Researcher: The target is a MarR family EPS-associated transcriptional regulator from a Gammaproteobacteria bacterium: MTDNNKNNDKDLEVLRYLENQEKISQRELSANLGISLGKVNFILKALVEKGNVKARNFINNKNKRAYAYYLTPKGIEEKTRLTINFFKRKMQEYDDIKKELKQLEDEINKNKKENE

The starting design, our first reference, is a 63-residue minibinder: MDIREKLMDMVEMLMEDLKKTNNPHAQKIAEEMEEAKEKFKNSGGEDSVEEFYEFMREFLDEL

Where do they meet?

Modeller: On the target's helices. Binder helix 1 covers target F87 and reaches the charged R16, E19 and K79, while helix 3 lies along target K88, M91, Y94 and D95. All structures and binding outcomes here are computed, not measured.

Researcher: How does a mutant with L18M, E50A, Y53W and M56R fare?

Modeller: Binder L18 and M56 graze target T80 and M91, respectively. E50 forms a salt bridge with target K98, and Y53 rests against target M91, Y94 and D95, hydrogen-bonding to D95 and the M91 backbone. The mutant is predicted to bind far worse, with no reliable placement on the target. Losing the tyrosine hydroxyl or putting a charge beside M91 could be responsible.

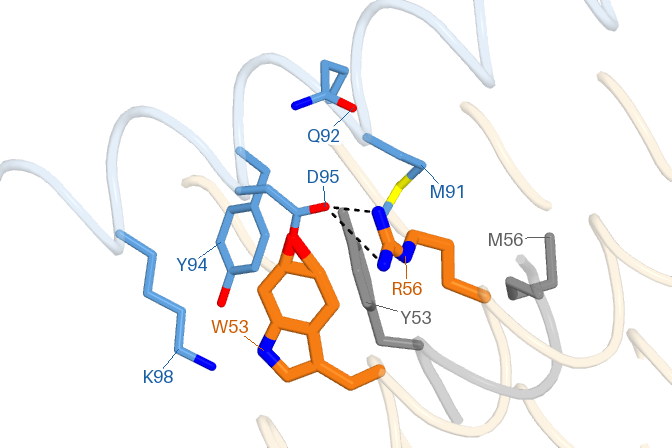
Y53W and M56R near target M91, Y94 and D95, with old side chains gray, new ones orange and target residues blue. In every panel, a dashed line is a polar contact in that particular model; the discussion ignores those that don't recur across predictions.

Researcher: What about I3W, L14Y, R57Q and L63F?

Modeller: Binder I3, L14 and L63 touch target Y94, F87 and I84, respectively, and R57 pairs with target D95. Predicted binding is far worse, and the arrangement of the complex is uncertain. The aromatic rings may be too bulky, and glutamine cannot keep the salt bridge.

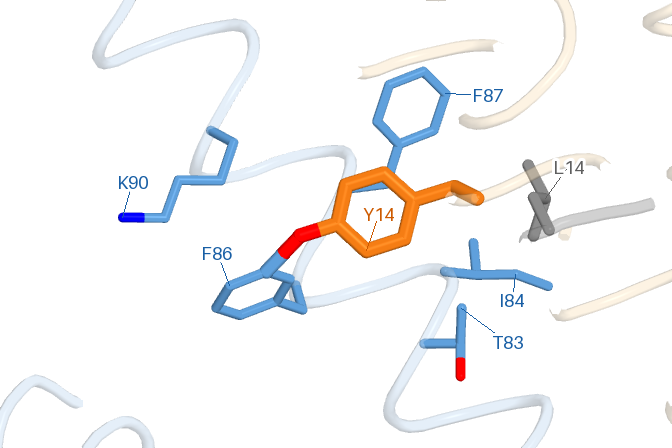
L14Y beside target T83, I84 and F87.

Researcher: And I3L, D17E, K20S and M56Y?

Modeller: Binder D17 forms salt bridges with target R16 and K79 and a hydrogen bond with T83. K20 pairs with target E19, while I3 meets target Y94 and M56 brushes M91. This one is also expected to bind far worse, without a dependable pose. Lengthening the acid while shortening the lysine might disrupt the polar network, though no single change can be blamed.

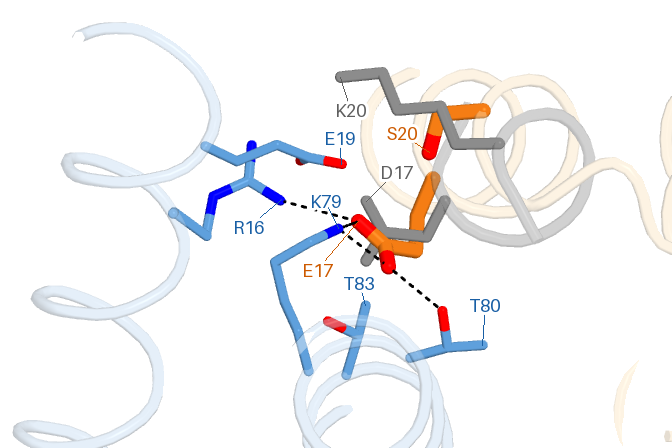
D17E and K20S near target R16, E19, K79 and T83.

Researcher: What happens with I3F, M10Y, T21K and Y53H?

Modeller: Binder I3 and Y53 share target Y94, M10 lies against target F87, and T21, in a loop, touches target E77 and T80. Binding is predicted to be much worse, and no trustworthy complex emerges. Histidine may fall short of tyrosine's hydrogen-bond partners, or a ring at position 10 may crowd F87.

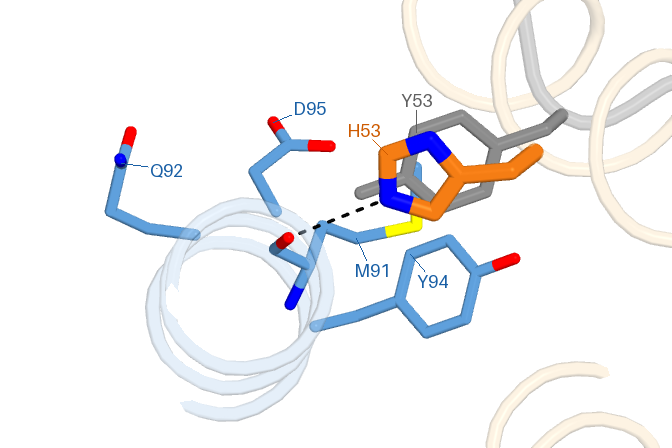
Y53H beside target M91, Y94 and D95.

Researcher: How about N42G alone?

Modeller: N42, on binder helix 2, makes no lasting contact with the target. The mutant is predicted to bind about as well, so the reference stays. Glycine makes no such contact either, which probably explains the result.

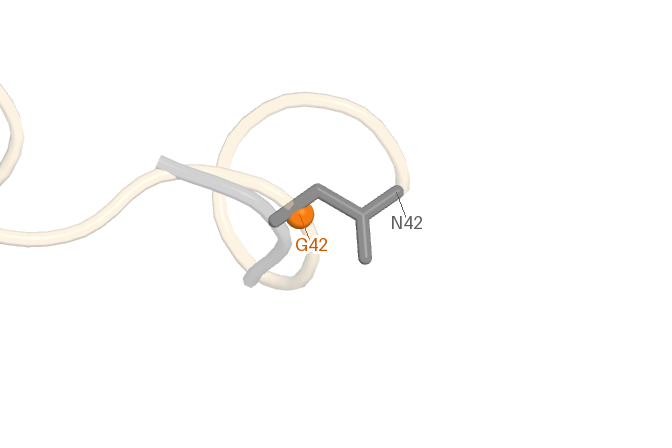
N42G, with no target residue near enough to draw.

Researcher: And I3L alone?

Modeller: I3 sits at the start of binder helix 1, against target Y94. With leucine the design is predicted to bind better, and it becomes the reference. L3 still meets Y94, while binder L14 and D17 lose their packing against target F87 and T83, and E50 loses its salt bridge. These contacts don't explain the gain, but the earlier setback involving I3L probably came from the accompanying changes.

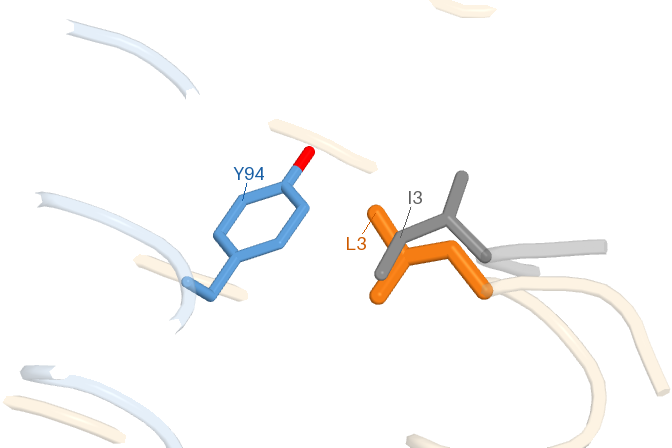
I3L beside target Y94.

Researcher: What does adding T21V, K41Q, M56F and D61N do?

Modeller: Binder T21 touches target E77 and T80, M56 and D61 only skim target M91 and K88, and K41 has no steady partner. Predicted binding is better, and all four changes enter the reference. V21 keeps threonine's neighbours, F56 packs against target F87 and M91, and L14 gains target I84. Q41 stays off the interface and N61 at its edge. Phenylalanine plausibly fills the hydrophobic patch more fully, although its contribution isn't isolated.

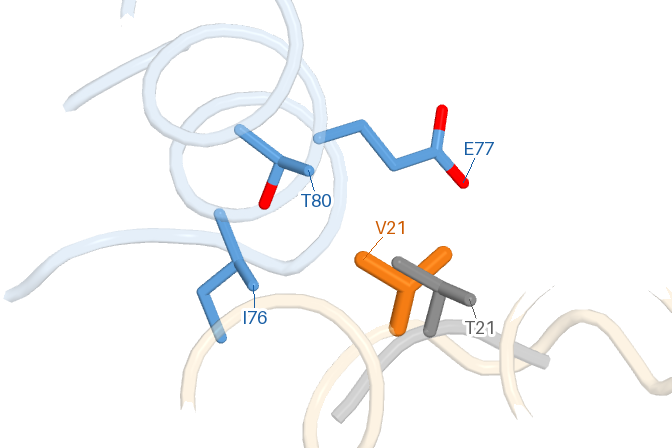
T21V near target I76, E77 and T80.

Researcher: What of L18I, Y53F, R57W and L60M?

Modeller: Binder L18 grazes target T80, Y53 and R57 both engage target D95, and L60 nestles among target I84, F87 and K88. The mutant is predicted to bind far worse and has no credible pose. Removing both the hydroxyl and the positive charge may leave D95 without polar partners.

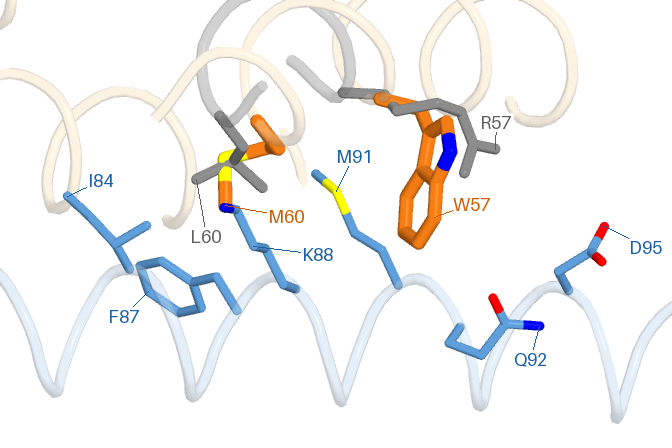
L60M and R57W near target I84, F87, K88, M91 and D95.

Researcher: And M13T, K20Q, A26Y and E62Q?

Modeller: Binder M13 lies against target R16 and F87, and K20 pairs with target E19. A26 and E62 have no steady contacts. This combination is predicted to bind better and becomes the reference. T13 retains F87, Q20 hydrogen-bonds to target E19 and K79, and Y26 reaches target T80 from helix 2. Binder D17 gains a backbone hydrogen bond with T80 and L60 gains target M91, while L14 loses target I84. An amide both donates and accepts hydrogen bonds, which may suit these opposite charges, but the added tyrosine packing could matter as much.

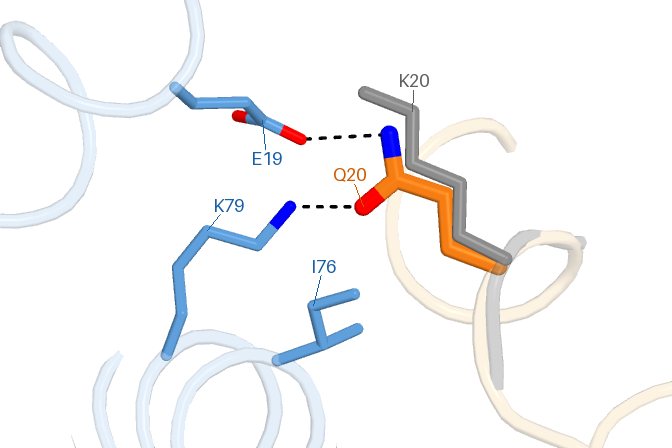
K20Q near target E19, I76 and K79.

Researcher: How do L3K, L14E, Y53H and L60W fare?

Modeller: Binder L3 now only brushes target Y94. L14 and L60 both meet target F87, and Y53 bonds to target M91 and D95. The prediction is for far worse binding, with no reliable placement. A charge and a bulky ring around F87 probably suit that hydrophobic surface poorly, and the tyrosine is lost too.

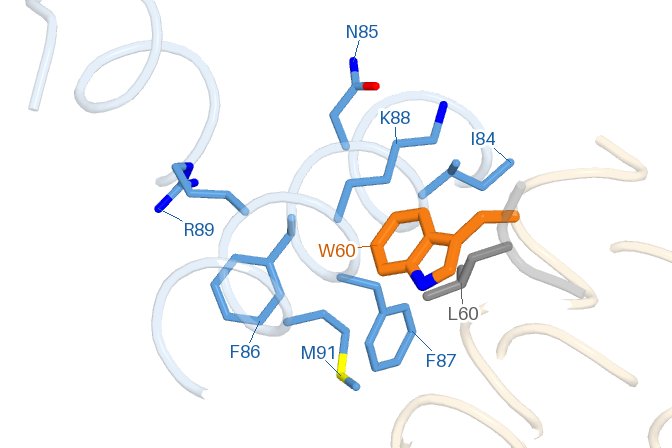
L60W among target I84, F87, K88 and M91.

Researcher: What about R57K?

Modeller: Binder R57 leans on target M91 and forms a salt bridge with D95. Predicted binding is essentially unchanged, and the reference keeps arginine. Lysine preserves both interactions, suggesting that either long, positive side chain serves.

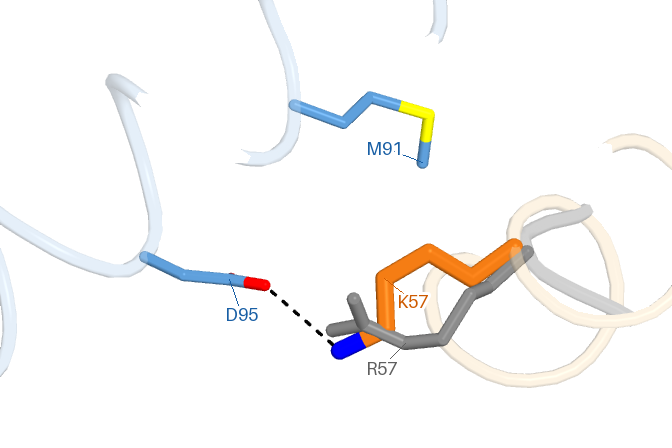
R57K beside target M91 and D95.

Researcher: And D9S?

Modeller: D9, on binder helix 1, has no steady target partner. The mutant is expected to bind much the same and isn't carried forward. Serine also stays out of contact, so this charge seems to matter little.

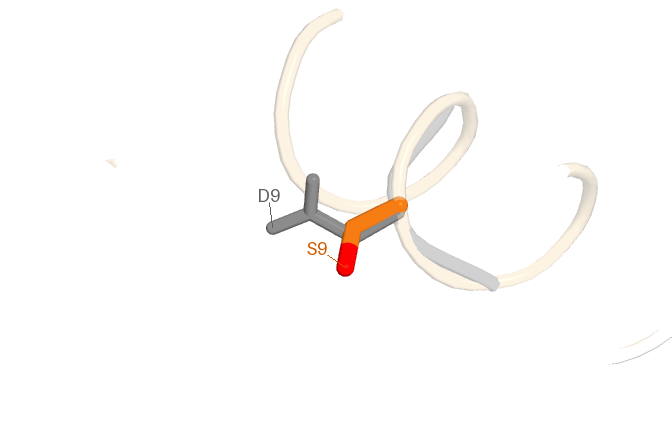
D9S, with no target residue close enough to show.

Researcher: What does M10V do?

Modeller: Binder M10 rests against target F87. With valine, the design is predicted to bind worse, so methionine stays. V10 still touches F87, but binder T13 no longer does, and Y53 loses its packing against target D95. The shorter, branched side chain may alter how the helices sit.

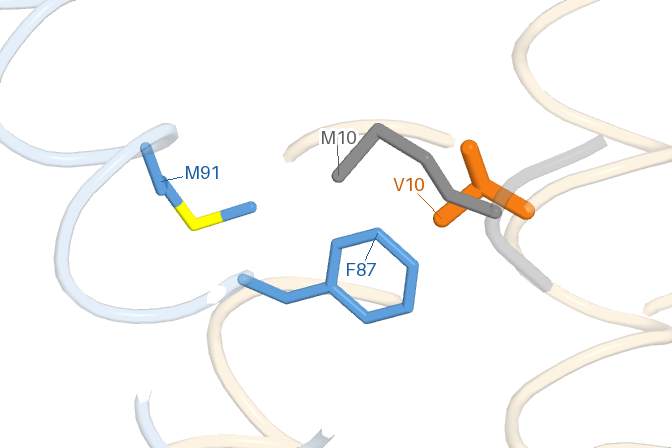
M10V near target F87 and M91.

Researcher: How about T13I, E32R, F56L and L60V?

Modeller: Binder T13, F56 and L60 all touch target F87, with the latter two also on M91, while E32 lacks steady contact. Binding is predicted to be about equal, leaving the reference in place. I13 keeps F87, L56 only grazes M91, V60 retains just target K88 and M91, and R32 stays uninvolved. Binder M10 gains target M91 and Y26 gains target I84, perhaps compensating for the smaller side chains.

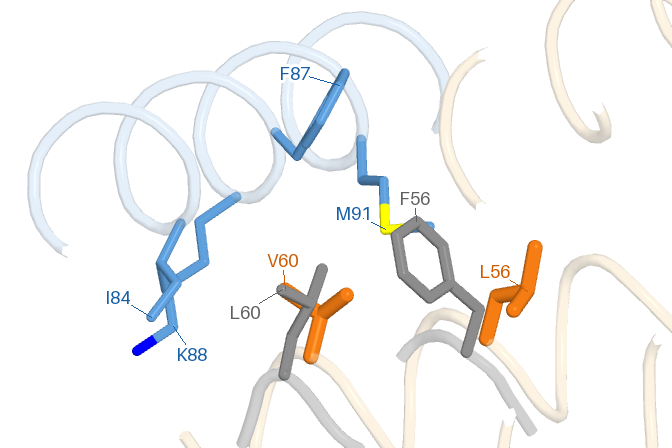
L60V and F56L near target I84, F87, K88 and M91.

Researcher: And M10W, Y53I, L60D and N61Y?

Modeller: Binder M10 and L60 flank target F87, Y53 bonds to target M91 and D95, and N61 has no steady partner. This mutant is predicted to bind far worse. W10 meets target F86 and K90 instead, I53 touches target M91 and Y94 without hydrogen bonds, and Y61 finds no partner. D60 forms a salt bridge with target K88 but gives up I84, F87 and M91. Binder T13 also loses F87, although L14 and D17 gain packing around target T83. The new contacts apparently cannot offset the lost hydrophobic cover and hydrogen bonds.

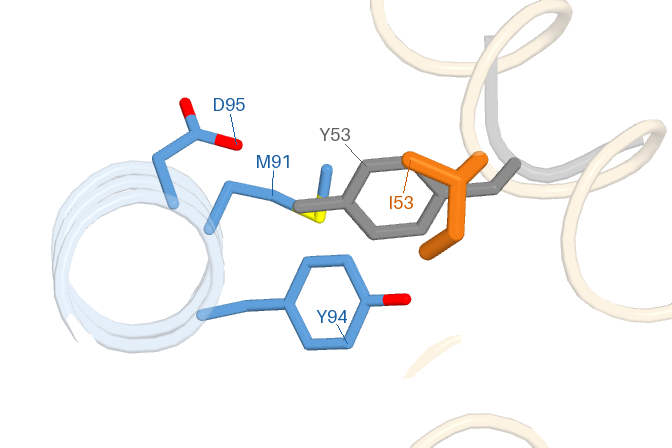
Y53I beside target M91, Y94 and D95.

Researcher: What happens with T13V, L14I, L18Y and R57L?

Modeller: Binder T13 and L14 touch target F87, L18 skims target T80 and I84, and R57 engages target M91 and D95. Much worse binding is predicted, with no dependable arrangement. Leucine cannot pair with D95, and a tyrosine at position 18 may lack room, but the effects can't be separated.

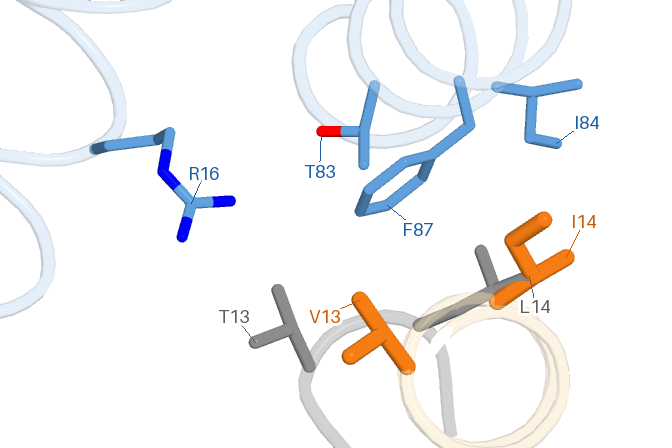
T13V and L14I near target R16, T83, I84 and F87.

Researcher: Which design comes out best overall?

Modeller: The reference carrying I3L, M13T, K20Q, T21V, A26Y, K41Q, M56F, D61N and E62Q, which has a confidently modelled interface and is predicted to bind far better than the start: MDLREKLMDMVETLMEDLKQVNNPHYQKIAEEMEEAKEKFQNSGGEDSVEEFYEFFREFLNQL

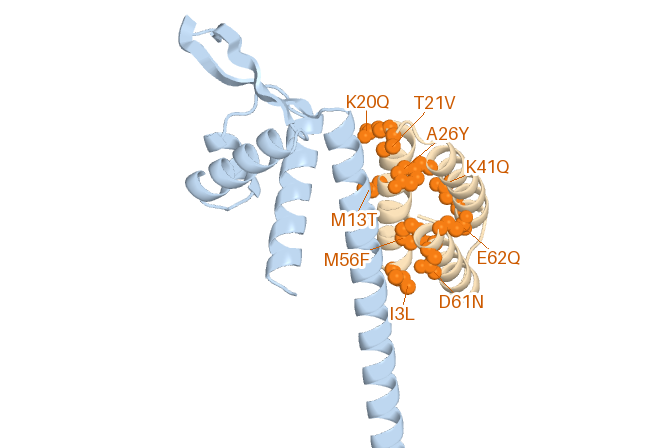
The final complex, with the target pale blue, the binder pale orange and side chains that differ from the start as orange spheres.

Researcher: So what does this target want from a binder?

Modeller: The predictions favor hydrophobic cover over target I84, F87 and M91, supplied by binder M10, L14, F56, L60 and L63, with T13 alongside. Single changes favor methionine over valine at position 10 and leucine over isoleucine at 3. Smaller hydrophobic residues at 56 and 60 are tolerated in one combination.

Around that patch, they favor matched polar groups: binder Y53 bonding to target D95 and the M91 backbone, arginine or lysine at 57 facing D95, and binder D17 and Q20 among target R16, E19 and K79. Binder V21 and Y26 add packing against target T80.

They disfavor replacing Y53, removing the positive charge at 57, and placing acids at 14 or 60 or large rings at 10, 14 or 60. Those warnings all come from combined changes, so each is an inference.